# Minibinder design against the WGR domain-containing protein from Paenibacillus

Target (WGR domain-containing protein, Paenibacillus; possibly one domain of it): MMTIRHSIACDGSDVLVRETGLRSFEVSIQARINPLGKGNVLETFAGLEEAVAAAEHFCKLHAAAKEQGYHLEEGYFVKVDKPKHHVGRLLQERKSPDDLAALLLAQI

Starting minibinder: NPPLSPEEKPEVRERINEQVAILPIGIRRVRRYIKRGEYKKAMREVMVGLERIANVLYYYPDYKEEFAEYVRKLKRLKRRVRRLLKEAEANQ

The predicted pose of the binder on its target:
Amino acid sequence: MMTIRHSIACDGSDVLVRETGLRSFEVSIQARINPLGKGNVLETFAGLEEAVAAAEHFCKLHAAAKEQGYHLEEGYFVKVDKPKHHVGRLLQERKSPDDLAALLLAQI
Amino acid sequence: NPPLSPEEKPEVRERINEQVAILPIGIRRVRRYIKRGEYKKAMREVMVGLERIANVLYYYPDYKEEFAEYVRKLKRLKRRVRRLLKEAEANQ
Repeated sequence: MMTIRHSIACDGSDVLVRETGLRSFEVSIQARINPLGKGNVLETFAGLEEAVAAAEHFCKLHAAAKEQGYHLEEGYFVKVDKPKHHVGRLLQERKSPDDLAALLLAQI
Repeated sequence: NPPLSPEEKPEVRERINEQVAILPIGIRRVRRYIKRGEYKKAMREVMVGLERIANVLYYYPDYKEEFAEYVRKLKRLKRRVRRLLKEAEANQ
């Protein structure tokens, strides 16, 4: 049984934390204009507090990536002719927004 | 809980139930922002909740009654936050 444990508005999207099983918490994003859509899973965590922190952290990472011309596509930050960056990995590593911005700016 | 829908498709029901479950999370956050004096954030959260309901009912108007209590709560919070914003600005 899936239970919504957390929700945060992130521009025109919602970042949701769903409890999907014992010690299984899914962080996903979906467009608010399409509230009945499936959305995209960003990462799964074993702890609720971890997942909530990751959901809130995602909004900061997304803003930093967007400032560098990246957009979110199927769980990756992507930009034409640049390497993709897996969002789930960035969340697990707890990459700071400033470190992400520096990383993305250095991409040639 | 919400009254039964005349249409009981499982995937639609599941999505509606999720949208309903999100509303109290947002309402608690509105109240927390009010307690902390963060009235602009409170208003933004109220408007997100109202937008959510409007988007769902655009596609599935038959589910209107399942959201009615939340619409009333959010509209009341909207009026309260609007007053608090005016009072905060008048005191500056």

All structures and binding outcomes on this page were computed, not measured, and whether any of these designs really binds is unknown.

## 1. p.Asn55Glu

This mutant carried one substitution in the binder's second helix, p.Asn55Glu. Under it, interaction with the target was predicted to be strongly disfavoured compared with the starting design, which remained the best design so far.

In the starting design, the binder's Asn55 side chain hydrogen-bonded to the backbone of the target's Arg32 and rested against the target's Pro35. The model gave no reliable placement for Glu55, so its new contacts can't be read. A likely reason is charge: Glu brought a full negative charge to a spot that partly faces nonpolar Pro35, where Asn was polar but neutral.

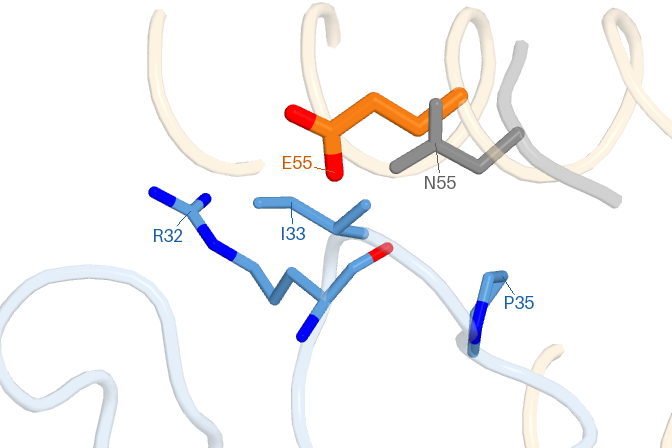
Close-up of p.Asn55Glu, with the old side chain in gray, the new one in orange and the target's Arg32, Ile33 and Pro35 in blue. The close-ups each come from a single predicted structure, whose polar contacts are dashed; the text follows the consensus of the predictions, so the two can differ.

## 2. p.Glu18Ala

The next mutant again started from the original design and changed a residue of the first helix, p.Glu18Ala. Its predicted annotation was affinity-reducing, by a plain margin, and the substitution was not kept.

The binder's Glu18 had formed a salt bridge with the target's Arg18 and lain against the target's Ile4. Ala has no charge and a much shorter side chain, so it could not form that salt bridge. Its loss probably explains the result, although the modelled position of Ala18 was itself uncertain.

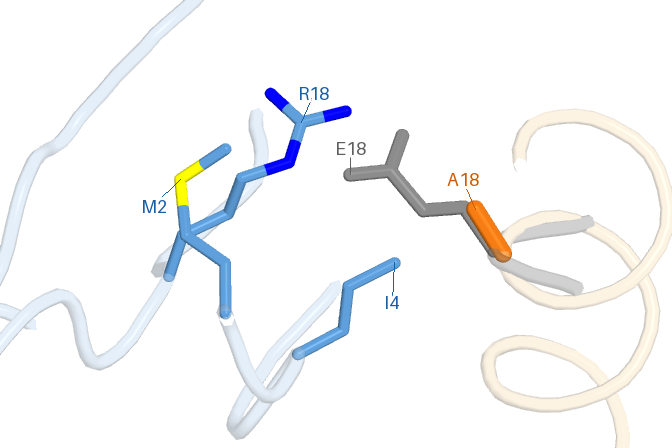
Close-up of p.Glu18Ala, with the target's Met2, Ile4 and Arg18.

## 3. p.Ile25Trp

Here a residue further along the first helix was enlarged, p.Ile25Trp. From what the model says, this likely diminished binding, plainly so, and the starting design stayed in place.

The binder's Ile25 had touched the target's Ile4 and His6. Trp25 touched both of these and also Arg5 and Ser7. Contact was lost elsewhere, between the binder's Glu51 and the target's Arg32, though their salt bridge was not listed as lost. The wider contact at position 25 does not explain a weaker prediction. Trp may simply have been too bulky for the site, but that is only an inference.

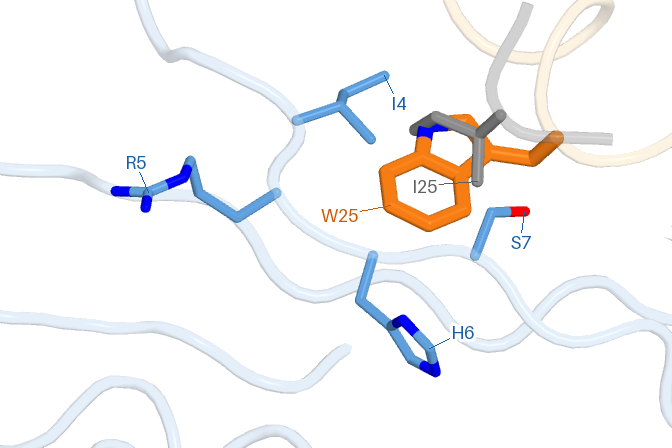
Close-up of p.Ile25Trp, with the target's Ile4, Arg5, His6 and Ser7.

## 4. p.Ile16Leu + p.Ala21Arg + p.Arg52Ala

This mutant combined two substitutions in the first helix, p.Ile16Leu and p.Ala21Arg, with one in the second, p.Arg52Ala. With all three, the overall complex was predicted to be much more loosely bound than the starting design, and none was carried forward.

Before the change, the binder's Ile16 and Ala21 made only slight contact with the target's Leu36 and Ile4. Arg52 did more: it formed a salt bridge with the target's Asp14, despite sitting near the like-charged Arg32. None of the new side chains was placed reliably. Ala52 could not replace the lost positive charge, which may have contributed, but the three effects can't be separated here.

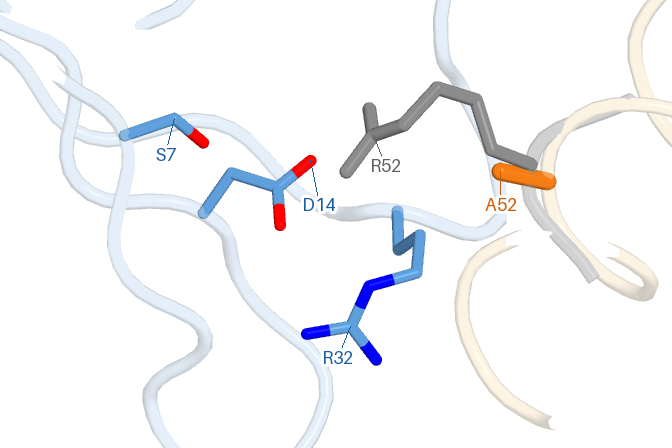
Close-up of p.Arg52Ala, with the variant laid onto the earlier design's pose and the target's Ser7, Asp14 and Arg32 shown.

## 5. p.Gln19Arg

A single substitution in the first helix came next, p.Gln19Arg. Under this mutant, interaction with the target was predicted to be favoured over the starting design, so it became the best design so far and Arg19 was carried forward.

The binder's Gln19 had hydrogen-bonded to the backbone of the target's Pro35 and lain against that residue. Arg19 kept the contact with Pro35, gave up the hydrogen bond and gained a salt bridge with the target's Asp14. Elsewhere, the binder's Arg52 and Tyr59 gained contacts with the target's Arg32 and Pro35, while Ile22 lost its contact with Ile4. The positive charge near Asp14 is the likeliest source of the gain.

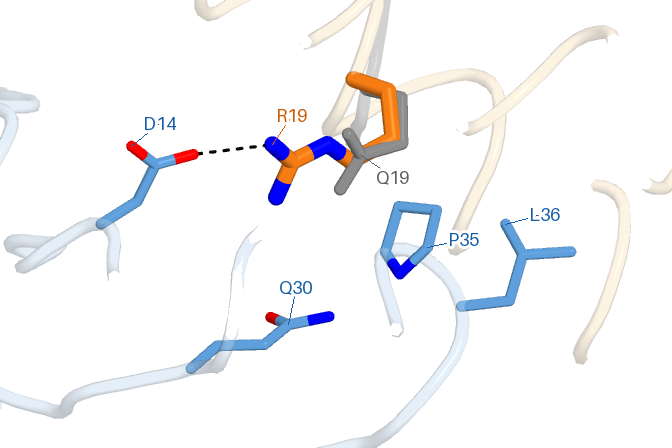
Close-up of p.Gln19Arg, with the target's Asp14, Gln30, Pro35 and Leu36.

## 6. p.Val48Ala

Starting now from the Arg19 design, this mutant trimmed a side chain in the second helix, p.Val48Ala. Its predicted annotation was affinity-reducing, plainly, and Val48 was retained.

The binder's Val48 had touched the target's Ala9 and Arg32, whereas Ala48 reached only Arg32. The salt bridge between the binder's Arg19 and the target's Asp14 also disappeared. Some contacts appeared in exchange: Arg15 with Lys38, Ile25 with Ile4, and a hydrogen bond from Arg29 to His6. The smaller nonpolar surface at position 48 may have cost more than these returned.

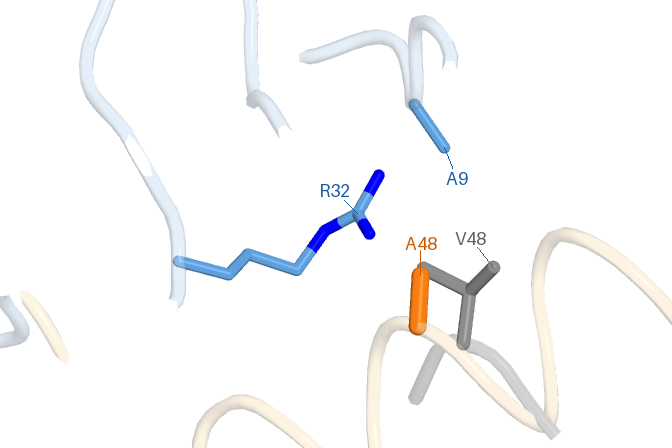
Close-up of p.Val48Ala, with the target's Ala9 and Arg32.

## 7. p.Arg52Ile

This mutant returned to position 52 in the second helix, this time alone, with p.Arg52Ile. From what the model says, it likely diminished binding by a large margin, and the Arg19 design remained the best so far.

The binder's Arg52 had paired with the target's Asp14 and also rested against Arg32, despite their like charges. Ile52 had no trustworthy modelled position. Ile is similarly substantial but uncharged, so the probable cost was the lost positive charge opposite Asp14.

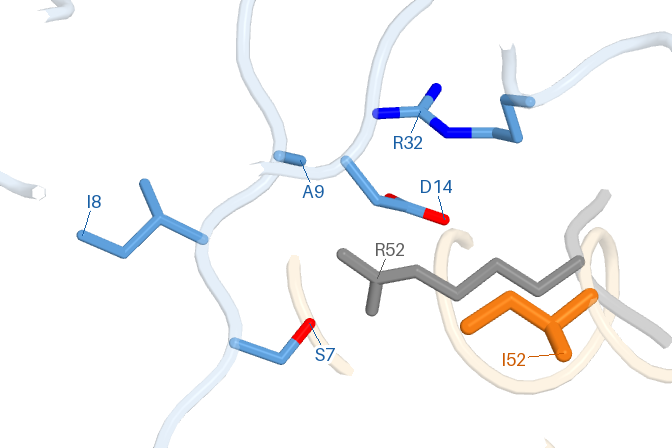
Close-up of p.Arg52Ile, with the target's Ser7, Ile8, Ala9, Asp14 and Arg32.

## 8. p.Glu18Gln + p.Ala21Gly + p.Arg52Lys

Two substitutions in the first helix, p.Glu18Gln and p.Ala21Gly, were joined here by p.Arg52Lys in the second. With this combination, the overall complex was predicted to be much more loosely bound, and all three were dropped.

The binder's Glu18 had contacted the target's Ile4 and paired with Arg18, Ala21 had grazed Ile4, and Arg52 had paired with Asp14. The model was not confident about any of the replacements. Gln18 lacked the negative charge needed to pair with Arg18, which is one plausible cause. Lys52 kept its positive charge, so charge loss at that position can't be blamed. The combination does not show how much each substitution mattered.

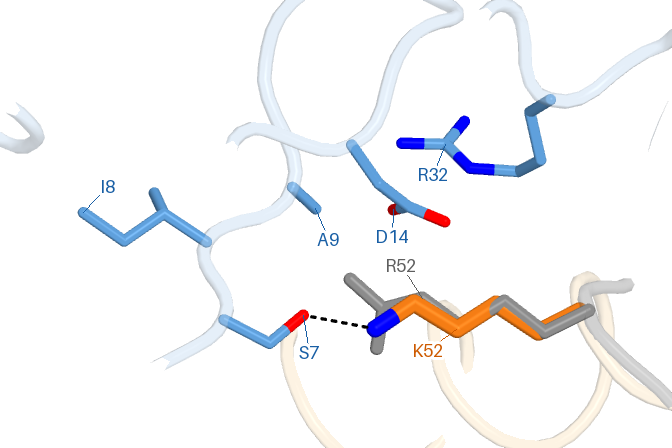
Close-up of p.Arg52Lys, with the target's Ser7, Ile8, Ala9, Asp14 and Arg32.

## 9. p.Lys75Arg

This substitution lay in the binder's third helix, p.Lys75Arg. Interaction with the target was predicted to be essentially unaffected, and the best design so far kept its Lys75.

Neither Lys75 nor Arg75 made a lasting contact with the target. Exchanging one positively charged side chain for another, away from the interface, would be expected to change little.

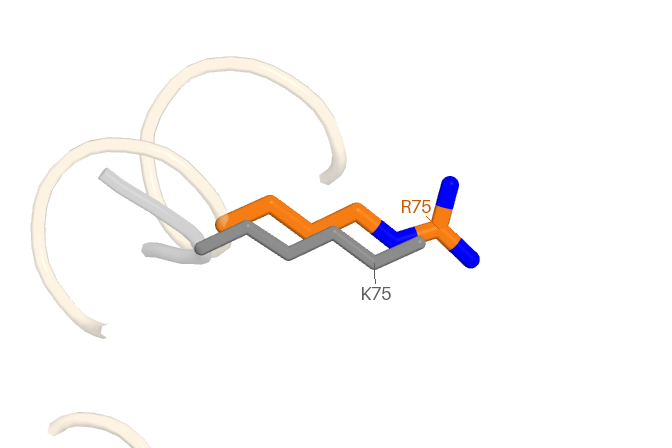
Close-up of p.Lys75Arg, where no target residue is close enough to be drawn.

## 10. p.Ile22Trp

A nonpolar residue of the first helix was enlarged in this mutant, p.Ile22Trp. Its predicted annotation was affinity-reducing, by a large margin, and Ile22 stayed.

In the Arg19 design, the binder's Ile22 lay against the target's Ser7 and Leu16. No dependable position was found for Trp22. Both side chains are largely nonpolar, so size is the more likely problem: the space that held Ile may not have accommodated Trp.

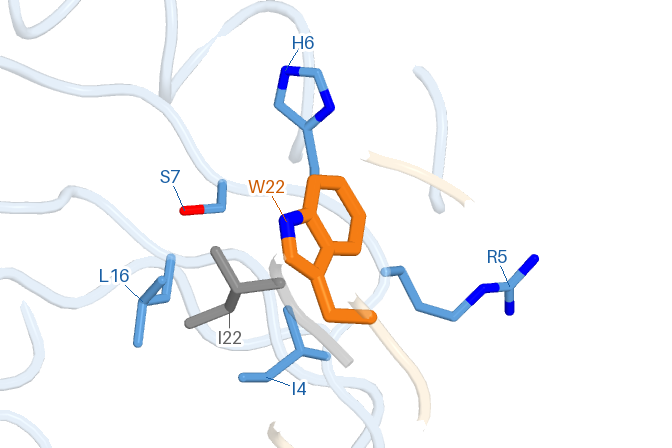
Close-up of p.Ile22Trp, with the target's Ile4, Arg5, His6, Ser7 and Leu16.

## 11. p.Asn55Phe

Position 55 in the second helix was changed again, this time with p.Asn55Phe. From what the model says, this likely enhanced binding, plainly so. The mutant became the best design so far, carrying both Arg19 and Phe55.

The binder's Asn55 had hydrogen-bonded to the backbone of the target's Arg32 and touched Pro35. Phe55 lost that hydrogen bond but lay against Arg32, Ile33 and Pro35. Its large aromatic surface probably suited the nonpolar Ile33 and Pro35 better than a small polar side chain did.

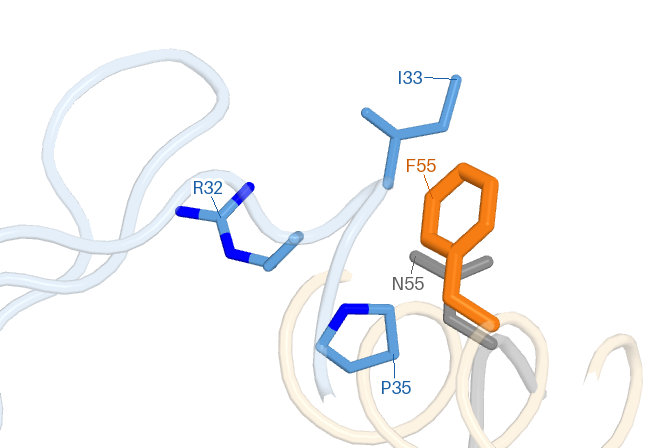
Close-up of p.Asn55Phe, with the target's Arg32, Ile33 and Pro35.

## 12. p.Ile16Tyr + p.Arg52Ile + p.Phe55Asn

This mutant combined p.Ile16Tyr in the first helix with two substitutions in the second, p.Arg52Ile and p.Phe55Asn, the last restoring the original residue. With them, the overall complex was predicted to be much more loosely bound, and the Arg19 and Phe55 design was left as it was.

The binder's Ile16 had made no lasting target contact. Arg52 had paired with the target's Asp14 and touched both Asp14 and Arg32, while Phe55 had covered Arg32, Ile33 and Pro35. None of the three new side chains had a reliable modelled position. Removing the charge at position 52 was a probable contributor, since p.Arg52Ile had also scored far worse alone, but the share of each substitution remains unknown.

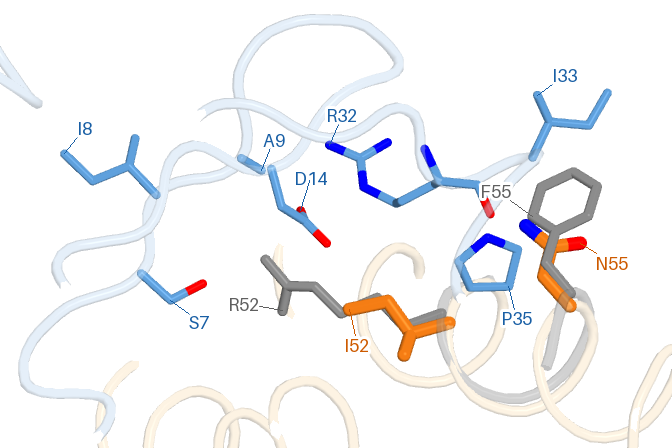
Close-up of p.Arg52Ile and p.Phe55Asn, with the variant laid onto the earlier design's pose and the target's Ser7, Ile8, Ala9, Asp14, Arg32, Ile33 and Pro35 shown.

## 13. p.Ala21Glu + p.Arg29Asn + p.Val48Ala

Two substitutions in the first helix, p.Ala21Glu and p.Arg29Asn, were combined with p.Val48Ala in the second. Under this mutant, interaction with the target was predicted to be plainly favoured. It became the best design so far, and all three joined Arg19 and Phe55.

Glu21 made only slight contact with the target's Ile4, where Ala21 had made none that lasted. Asn29 kept Arg29's hydrogen bond to the backbone of Ser7. Ala48 kept contact with Arg32 but lost Ala9. Around them, the binder's Val12 gained contact with Leu36, and Arg19 exchanged its Asp14 salt bridge for hydrogen bonds to the backbone of Asn34 and Pro35. Glu18 and Glu51 lost contacts with Ile4 and Arg32 respectively.

p.Val48Ala had looked unfavourable alone, before Phe55 was present. The contacts do not settle why this combination did better, and no single substitution can take the credit.

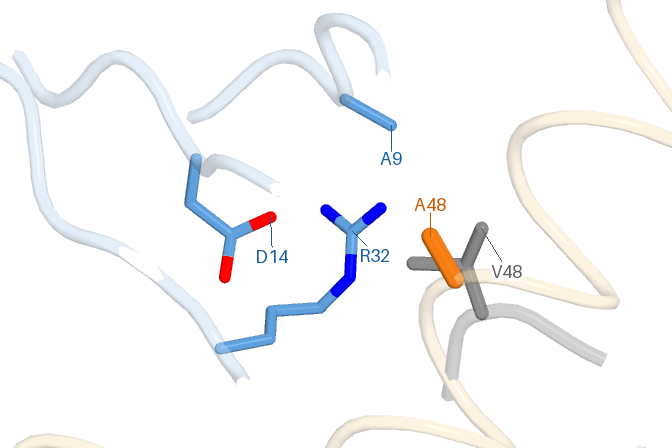
Close-up of p.Val48Ala, with the target's Ala9, Asp14 and Arg32.

## 14. p.Val12Ser + p.Arg15Ser + p.Glu51Arg

This mutant changed two residues of the first helix, p.Val12Ser and p.Arg15Ser, and one of the second, p.Glu51Arg. Its predicted annotation was strongly affinity-reducing, and none of the three was kept.

The binder's Val12 and Arg15 had both lain against the target's Leu36, and neither Ser did. Ser15 only brushed Pro35. Glu51 had paired with the target's Arg32, while Arg51 made no lasting contact. Arg19 also lost its hydrogen bond to, and contact with, Pro35. New contacts by Glu18, Arg44 and Phe55 did not make up the difference. Replacing a negative charge with a positive one near Arg32 was probably harmful, but its effect can't be separated from the others.

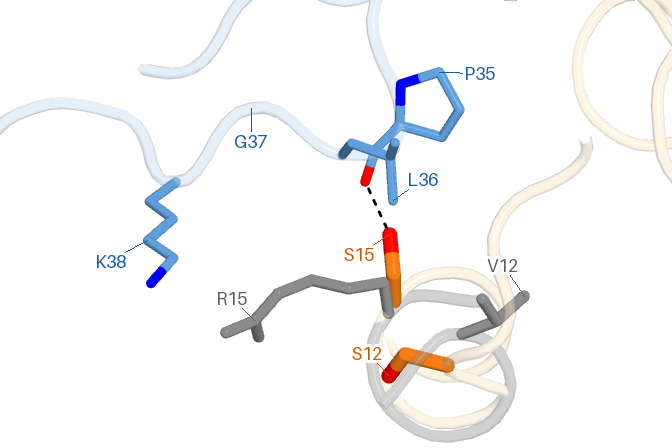
Close-up of p.Arg15Ser and p.Val12Ser, with the target's Pro35, Leu36, Gly37 and Lys38.

## 15. p.Glu18His

Position 18 in the first helix was changed once more, with p.Glu18His alone. From what the model says, this likely diminished binding, plainly, and Glu18 stayed.

The binder's Glu18 had formed a salt bridge with the target's Arg18. His18 gave that up, but touched Ile4 and hydrogen-bonded to Gln30. These gains apparently did not compensate for losing the negative charge opposite Arg18.

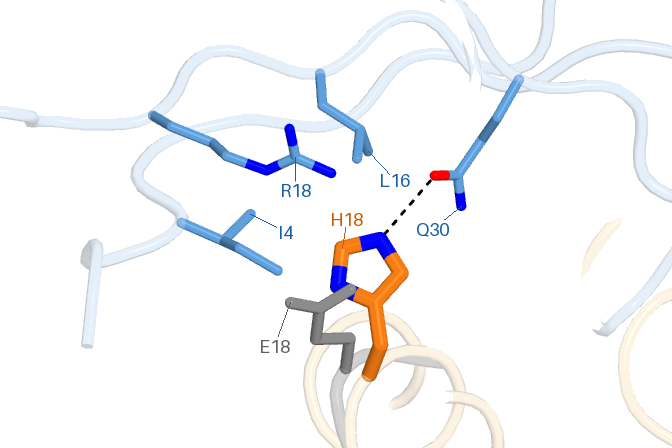
Close-up of p.Glu18His, with the target's Ile4, Leu16, Arg18 and Gln30.

## 16. p.Arg44Lys + p.Glu45Asp + p.Tyr59Lys

All three substitutions in this mutant lay in the second helix: p.Arg44Lys, p.Glu45Asp and p.Tyr59Lys. With them, the overall complex was predicted to be about as tightly bound as before, so the best design so far was left unchanged.

Lys44 gained a hydrogen bond to the backbone of the target's Ala9, whereas Asp45 lost the one Glu45 had made there and kept only slight contact. Lys59 largely gave up Tyr59's contact with Pro35. The binder's Arg19 and Ala48 also lost contacts, with Pro35 and Arg32. The losses outnumber the gain, so the contacts alone do not explain the neutral prediction.

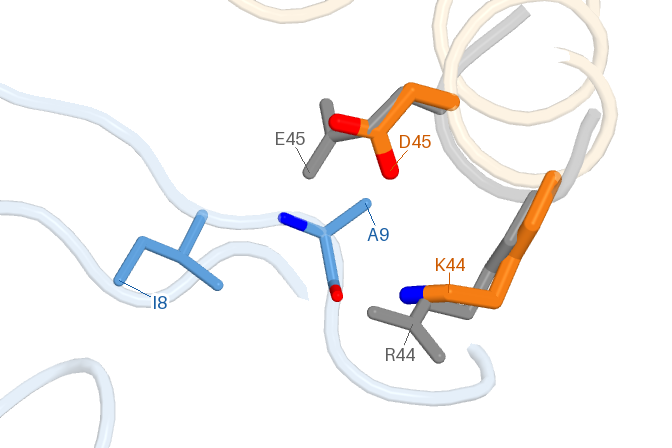
Close-up of p.Glu45Asp and p.Arg44Lys, with the target's Ile8 and Ala9.

## The overall best design

The best design overall was the mutant from section 13. It differs from the starting design by p.Gln19Arg, p.Ala21Glu, p.Arg29Asn, p.Val48Ala and p.Asn55Phe, and its predicted improvement over that design was large.

Final minibinder: NPPLSPEEKPEVRERINERVEILPIGIRNVRRYIKRGEYKKAMREVMAGLERIAFVLYYYPDYKEEFAEYVRKLKRLKRRVRRLLKEAEANQ

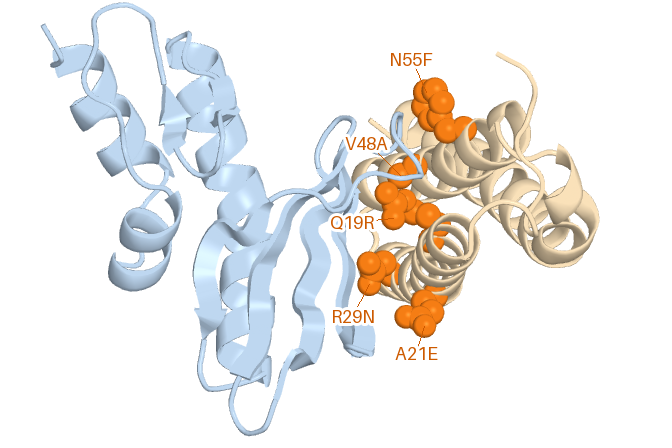
The whole final complex, with the target in pale blue, the binder in pale orange and the side chains that differ from the start shown as orange spheres.

## What this target wants from a binder

The predictions favor two binder helices that match the target's charges and cover its nonpolar patches.

On the first helix, they favor a negative charge at position 18, facing the target's Arg18: Ala and His were both worse alone. Positions 22 and 25 favor Ile near Ile4, His6 and Leu16, and Trp should be avoided at both. Arg19 was better than Gln, although its partner shifted from Asp14 to the backbone of the loop around Pro35. Val12 and Arg15 cover Leu36, but their replacement by Ser was tested only alongside p.Glu51Arg.

On the second helix, Arg52 pairs with Asp14. Ile was far worse there alone, while Ala and Lys failed only in combinations. Position 55 favors aromatic Phe against Ile33 and Pro35, and disfavors Glu. Glu51 suits the target's Arg32, though the evidence against Arg51 comes from a combination.

Some lessons remain open. Ala48 was unfavourable alone but belonged to a favourable combination, and the separate effects of Glu21 and Asn29 are unknown. Positions 44, 45 and 59 tolerated their joint change, and Lys75, away from the interface, could become Arg at little predicted cost.